Replacing residues in a minibinder against a GAF domain protein

The target is a GAF domain-containing protein from Calditrichota.

Target sequence: MNSTSAPQVSDTPRVKTINDPWTRSLNQFMDELNDTVEYESGSLFLFENGTQSLKEVASKGDGIDFISSVSFPMGTGLSAWVAQKGKMVYLSDIHRGSRHGLNPIRSYLSLPLEISNRIIGVLNLGHTIPDAFSNSKLKKIQELSKEITRKIYNRRYLGFNSDDATDFVD

Starting binder sequence: DLREKLRKFYSENAKKLKESKIEVEREYVGDEEIIKIKISDKSKKSSKISLSDLLELIKEIADIFFDDDDDD

Predicted complex (target, then binder):
């Protein structure tokens, strides 16, 4: 019985399934990170090639929080500061009262993705529990972030350009 | 020197900080120095500091901690 139709033959196959192992790798990293250090909201930003603009290329979780507004491009958010300075910042206990009722982020981490003395992006993690990232978890996050940073760097050397990363935004 | 820069920071931002308390502690995670920041709102009735102002204060105080390590 072949009434279960083949996967969406009319779909645009070039976009979804064939040439997107890169998106799968980024999403897999976010999943593996969450399995290891448990976070509520996570986002991965990379610099667009030839620009100083950070673009979100992967995310996980429901992220309505006041910190996620740091996607402002022109160096106005914490992620932009982290990318400029190359320093990790951990907001270990954010308590601003009950005004942030839906899914309030109580701890937030922003760390640069650095390789060969160059920052190529920023990883942001948030949790609704204060001080959710103990020092041992912070160390593990740093180790895992180095792995994804090498993967991103190696992709650049294999000839992919920023236009491929931009297609991931859509 | 760090202490004087911090006192200046708190003095210059006293009005904003009266409604928010920002506590900063330098820590090491493995070989990496990080800044651990705790934020509480002293005004329970309303938060008068905007999110952008809060983020700017976080960046400013983090600058003090990292720049005062004298990578000059």
């Amino acid at each position: 019985m072949n009434s279960t139709s083949a996967p969406q033959v009319s779909d645009t196959p070039r976009v979804k399934t064939i040439n997107d192992p890169w998106t799968r790798s980024l999403n897999q990293f976010m999943d593996e990170l969450n399995d290891t250090v448990e976070y509520e909201s996570g986002s991965l930003f990379l610099f667009e090639n030839g620009t100083q603009s950070l673009k979100e290329v992967a995310s996980k979780g429901d992220g309505i929080d006041f910190i996620s507004s740091v996607s402002f491009p022109m160096g106005t958010g914490l992620s932009a500061w982290v990318a400029q300075k190359g320093k990790m910042v951990y907001l270990s206990d954010i308590h601003r009262g009950s005004r942030h009722g839906l899914n309030p982020i109580r701890s937030y981490l922003s760390l640069p993705l650095e390789i060969s003395n160059r920052i190529i992006g920023v990883l942001n993690l948030g949790h609704t529990i204060p001080d959710a990232f103990s020092n041992s978890k912070l160390k593990k996050i740093q180790e895992l972030s180095k792995e994804i940073t090498r993967k991103i760097y190696n992709r650049r050397y294999l000839g992919f350009n920023s236009d491929d990363a931009t297609d991931f935004v859509d | 020197d760090l202490r004087e820069k911090l006192r200046k920071f708190y003095s210059e931002n006293a009005k904003k900080l009266k409604e928010s308390k920002i506590e900063v502690e330098r820590e090491y995670v493995g070989d990496e120095e990080i800044i651990k920041i705790k934020i509480s709102d002293k005004s329970k009735k309303s938060s008068k500091i905007s999110l952008s102002d809060l983020l700017e204060l976080i960046k400013e105080i983090a600058d003090i901690f990292f720049d005062d390590d004298d990578d000059d």

Every structure and effect on binding here is a computed estimate, and none has been measured.

Suppose E33A+D41E+F66A is introduced into the starting binder, our first parent. What happens? Binder E33 has no steady contact, D41 pairs backbones with target H95, and F66 rests on target W81 and K87. Binding is predicted to improve, and this mutant becomes the parent. E41 keeps the pairing and also reaches target R96, while A66 still touches W81 and binder D67 gains a salt bridge to target K85. A longer acidic side chain plausibly suits the arginine, though any of the three replacements could be responsible.

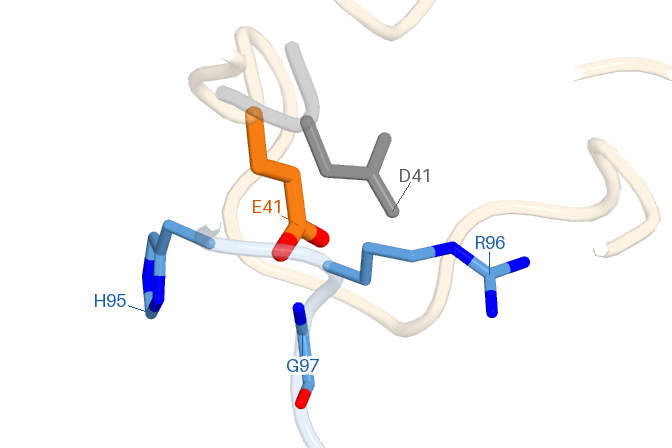
D41E beside target H95, R96 and G97, with the old side chain gray, the new one orange and target residues blue. In every panel, a dashed line is a polar contact in that particular model; the text follows the consensus of the predictions, so the two can differ.

Is S50Q+L55H+D63R a help, a hindrance or neither? Binder S50 grazes target R96, L55 lies against target P73, and D63 hydrogen-bonds to target W81 and forms a salt bridge with K85. A large hindrance, the prediction says. Q50 brushes target R99, H55 meets target F72, G77 and L78, and R63 still touches W81 but loses both polar bonds. Putting a positive charge beside a lysine is a likely cost.

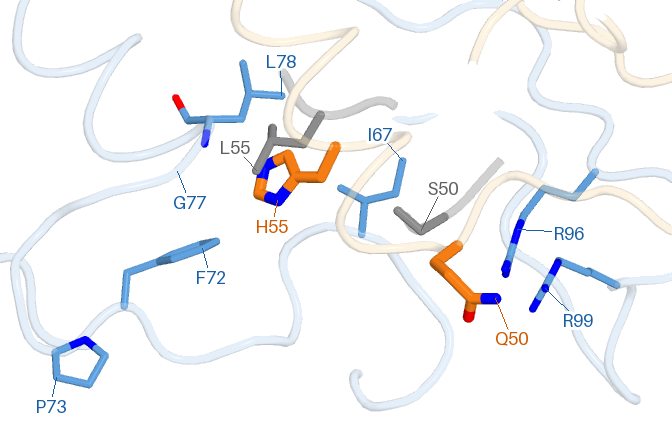
L55H and S50Q near target F72, P73, G77, L78, R96 and R99.

Up, down or flat: where does K36N+L54V take binding? Binder K36 lies across target Y90 and S92, and L54 leans on target R96. Sharply down, as modelled. N36 hydrogen-bonds to S92 but leaves Y90, V54 has no steady contact, and two hydrogen bonds to target N135 disappear. Both new side chains may be too short to pack well.

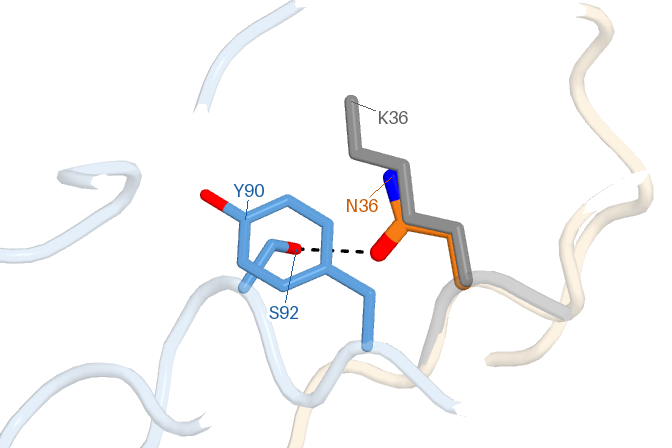
K36N beside target Y90 and S92.

Is binding preserved, improved or reduced following S40T+S46G? These binder serines only skim target H95 and S98, respectively. It is predicted to be preserved, and the parent stays. T40 and G46 remain on the fringe of the interface, where small changes probably matter little.

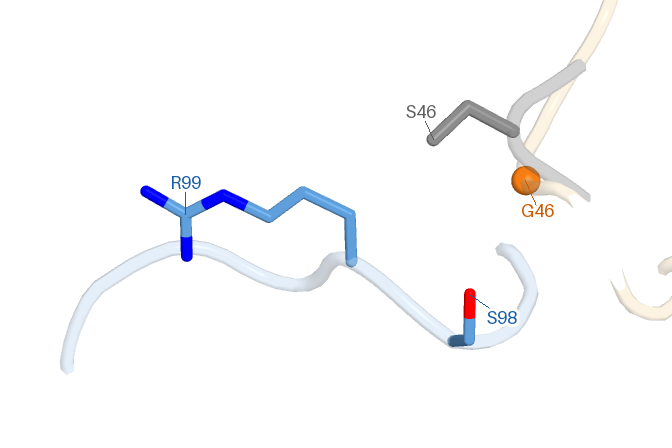
S46G near target S98 and R99.

What would happen with I39F+A62R? On the binder's second strand, I39 pairs backbones with target D93 and H95 and packs against I94; on its second helix, A62 touches target W81. Predicted binding weakens greatly. The mutant cannot be placed reliably on the target, so its contacts are unknown, but larger side chains may crowd these sites.

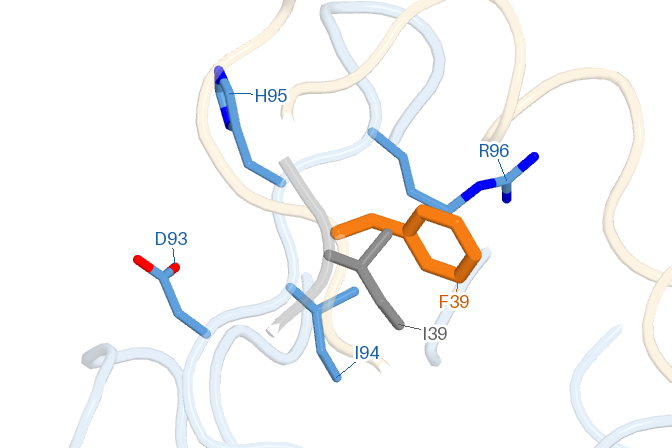
I39F overlaid on the parent's pose, with target D93, I94, H95 and R96.

What is the verdict on I35Y+S40K+D67L? Binder I35 pairs backbones with target M88 and Y90, S40 grazes target H95, and D67 has its salt bridge to target K85. A predicted hindrance. Y35 loses the M88 bond, K40 stays marginal, and L67 has no steady contact. Frayed strand pairing and the missing charge pair could both contribute.

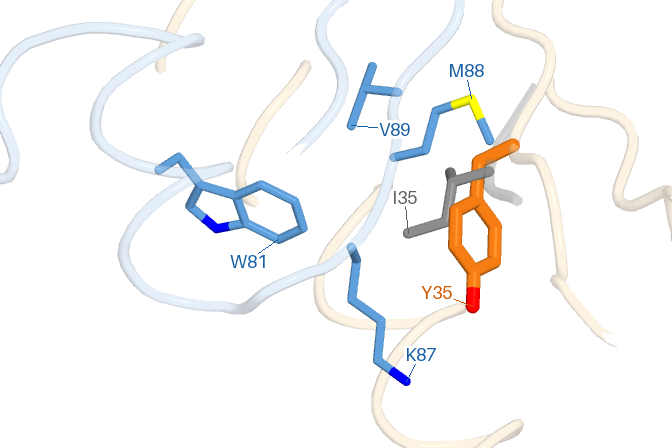
I35Y among target W81, K87, M88 and V89.

Does binding go up, go down or stay flat with I34L+D63W? Binder I34 sits on target M88 and Y90, and D63 bonds to target W81 and K85. Down, by the prediction. L34 keeps the same partners, while W63 lies against W81 and K85 without either polar bond. Bulk seems a poor substitute for the acid.

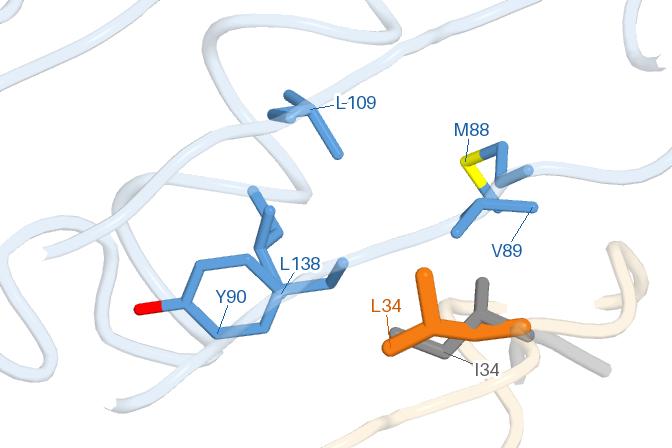
I34L with target M88, V89, Y90, L109 and L138.

Does I34L+K59N+D63E preserve, improve or reduce binding? Binder I34 covers target M88 and Y90, K59 rests on target W81, and D63 links W81 and K85. Modelled binding is reduced. L34 adds target V89, and N59 shifts to target F72. E63 keeps the K85 salt bridge but loses W81, and binder D67 loses its own bridge. Charge alone may be insufficient at position 63, though the accompanying replacements cloud the comparison.

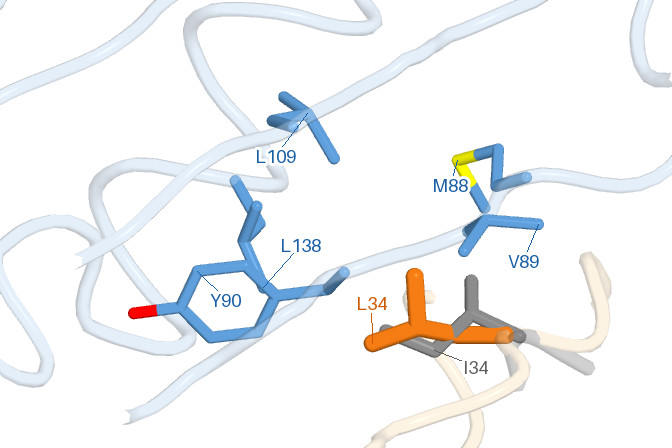
I34L near target M88, V89, Y90, L109 and L138.

Suppose the binder receives S20V+K59L. How does it fare? Binder S20 has no steady contact, and K59 lies against target W81. Binding is expected to improve, making this the new parent. V20 also lacks a steady contact, but L59 settles against target G77, L78 and W81. Leucine probably suits this nonpolar patch better than a charged lysine does.

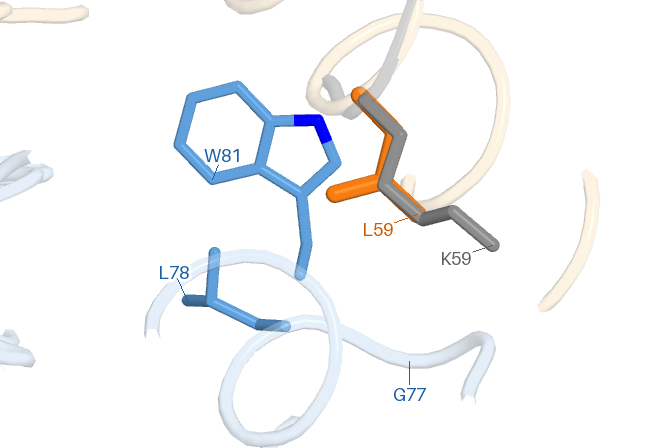
K59L beside target G77, L78 and W81.

Would E41A+L59K help, hinder or do neither? In this parent, binder E41 has a salt bridge to target R96 as well as its backbone bond to H95, and L59 covers the nonpolar patch. It is predicted to hinder severely. A41 bonds to the backbone of target H95 and G97 but loses R96, and K59 keeps only target W81. Each change undoes part of an earlier improved mutant, suggesting that one or both side chains matter.

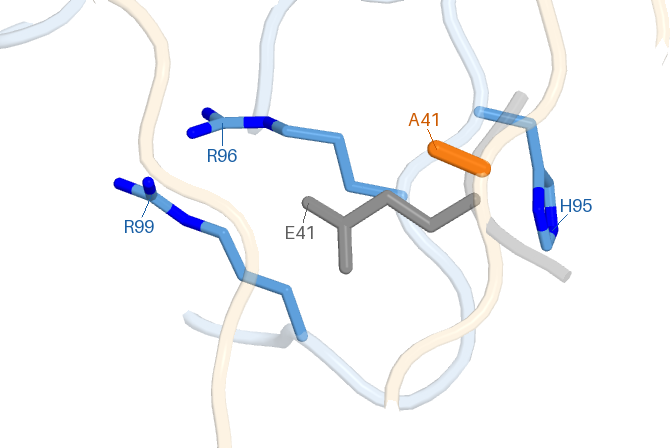
E41A near target H95, R96 and R99.

Up, down or flat for K38R+K45G+K48Y? Binder K38 lies against target D93, K45 brushes target R99, and K48 has no steady partner. The prediction is flat, so the parent stands. R38 gains a hydrogen bond to target S92 and salt bridges to D93 and D131, while G45 and Y48 make no steady contact. The new bonds may only repay the cost of shedding water.

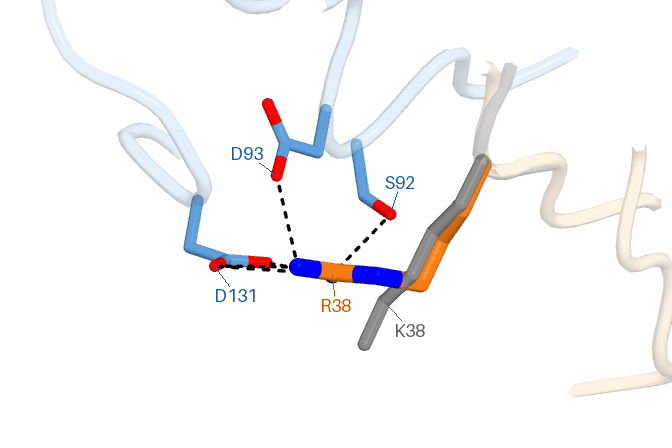
K38R beside target S92, D93 and D131.

Is binding preserved, improved or reduced by K18Q+K38R? K18, in the binder's first helix, has no steady contact, and K38 touches target D93. Preserved, as computed, and neither replacement is kept. Q18 finds no partner, and R38 makes the same extra bonds, again without apparent benefit.

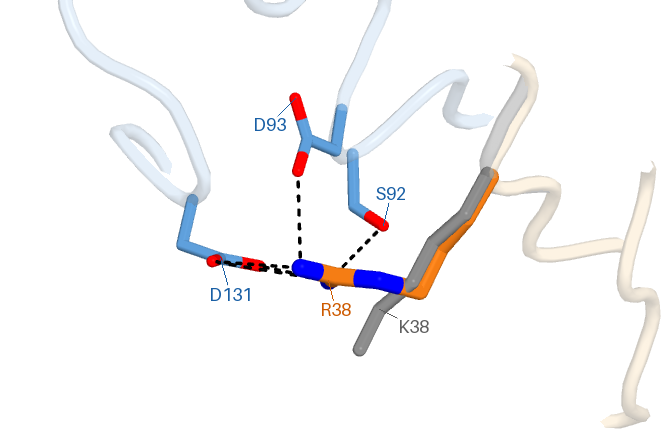
K38R with target S92, D93 and D131.

What if Y28D+I37Y+L51R is introduced? The backbone of binder Y28 bonds to target N135, I37 pairs with target Y90 and S92 and packs against L91, and L51 touches target F66 and R96. Binding is expected to weaken. D28 loses N135 and R51 loses R96. Y37 keeps its pairing and adds target V89, but nearby binder I35 loses its bond to target M88. The ring may distort the strand, and the two arginines may repel each other.

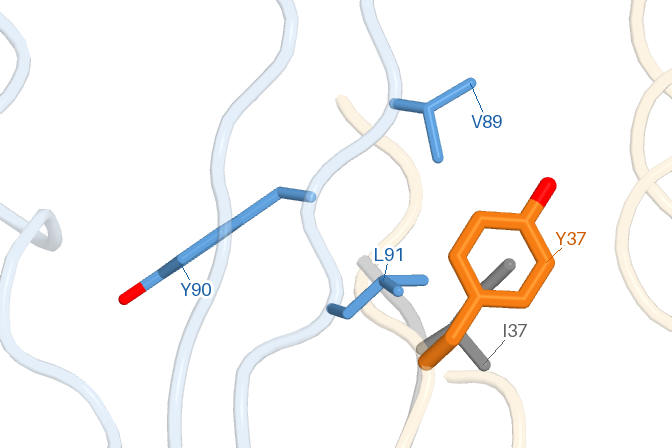
I37Y beside target V89, Y90 and L91.

Is V24G+E27D a help, a hindrance or neither? On the binder's first strand, V24 has no steady contact and E27 hydrogen-bonds to target N135. A predicted help, and the mutant becomes the parent. G24 has no partner and D27 only grazes N135, while binder V29 gains packing against target M88, and binder I34 against target Y90. The strands may settle differently, but other contacts are lost, and the gain has no clear explanation.

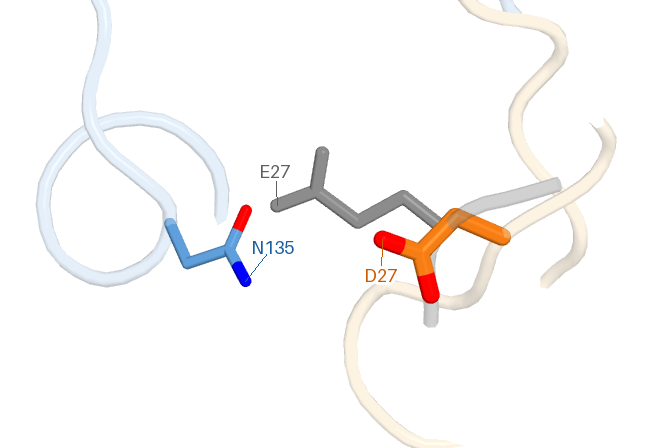
E27D near target N135.

Which way does D27Y+I39Y+I58V move binding, if at all? Binder D27 skims target N135, I39 pairs with the target strand and touches its I94, and I58 rests on target L91. Far down, in the prediction, with no trustworthy bound arrangement. Both mutants with an aromatic residue at position 39 behave this way, hinting at limited room, although neither isolates that replacement.

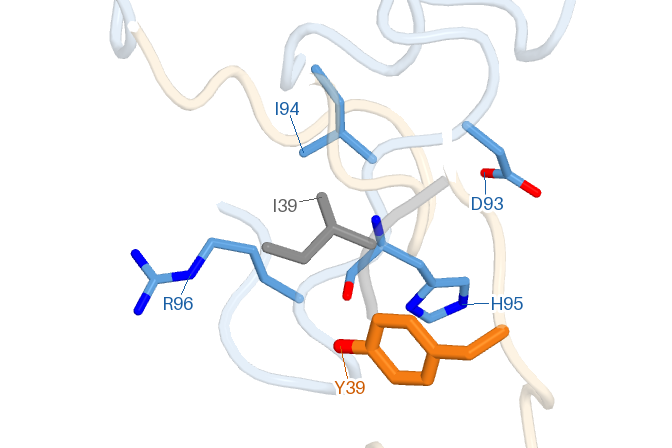
I39Y overlaid on the parent's pose, with target D93, I94, H95 and R96.

Following K38R+K48Y, is binding preserved, improved or reduced? Binder K38 still touches target D93, and K48 has no steady contact. It is predicted to be preserved, leaving the parent in place. R38 again bonds to target S92, D93 and D131, Y48 finds no partner, and binder S40 and K44 each lose a contact. Lysine appears to serve as well as arginine here.

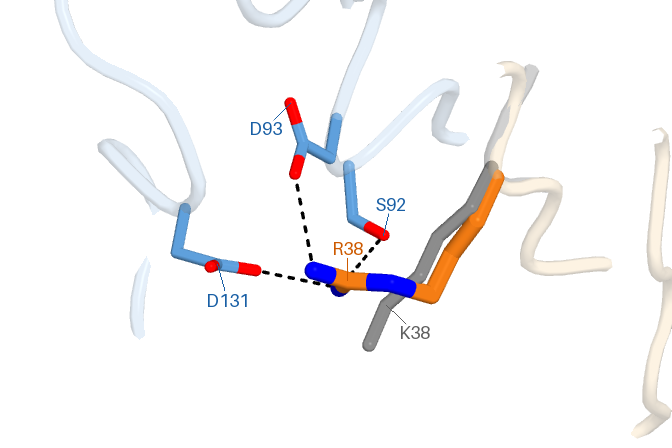
K38R near target S92, D93 and D131.

Suppose V29W+K36D is made. What becomes of binding? Binder V29 nestles against target M88, L138 and K139, while K36 lies on target Y90 and hydrogen-bonds to N135. It is predicted to weaken drastically, and no dependable complex emerges. Tryptophan may be too large for its site, and aspartate, like asparagine earlier, may be too short to cover Y90.

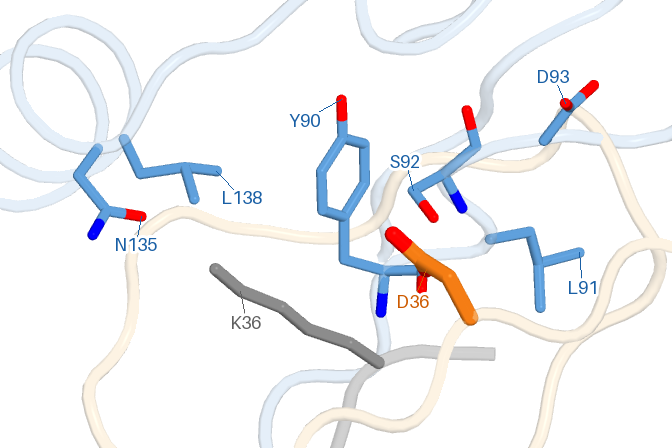
K36D overlaid on the parent's pose, near target Y90, S92, D93 and N135.

The best design carries S20V+V24G+E27D+E33A+D41E+K59L+F66A. Its interface is modelled with confidence, and it is predicted to bind far better than the starting design.

Final binder sequence: DLREKLRKFYSENAKKLKEVKIEGERDYVGDEAIIKIKISEKSKKSSKISLSDLLELILEIADIFADDDDDD

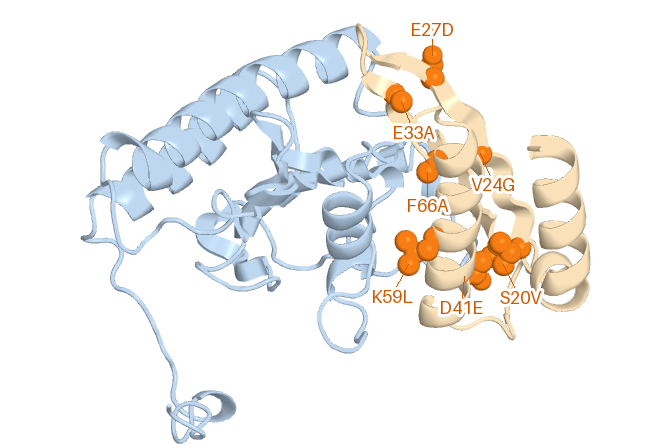
The final complex, with the target pale blue, the binder pale orange and side chains that differ from the start as orange spheres.

The predictions favor a binder that pairs a strand, through positions 35, 37, 39 and 41, with the target backbone from M88 to H95. The preferred side chains are aliphatic, with valine at 29 and isoleucine at 34, 35, 37 and 39, alongside a long lysine at 36 over target Y90 and glutamate at 41 beside target R96. Position 38 accepts lysine or arginine.

On the binder's second helix, they favor leucines at 51 and 54 against target R96, leucine at 55 against target F72, and isoleucine at 58 on target L91. Target W81 is best surrounded by leucine at 59, alanines at 62 and 66, and an aspartate at 63 that also reaches target K85. Because replacements always come in groups, these preferences are inferences. They argue against aromatic bulk at 29, 35, 37 and especially 39, shorter side chains at 36 and 54, and positive charge at 51, 59, 62 or 63.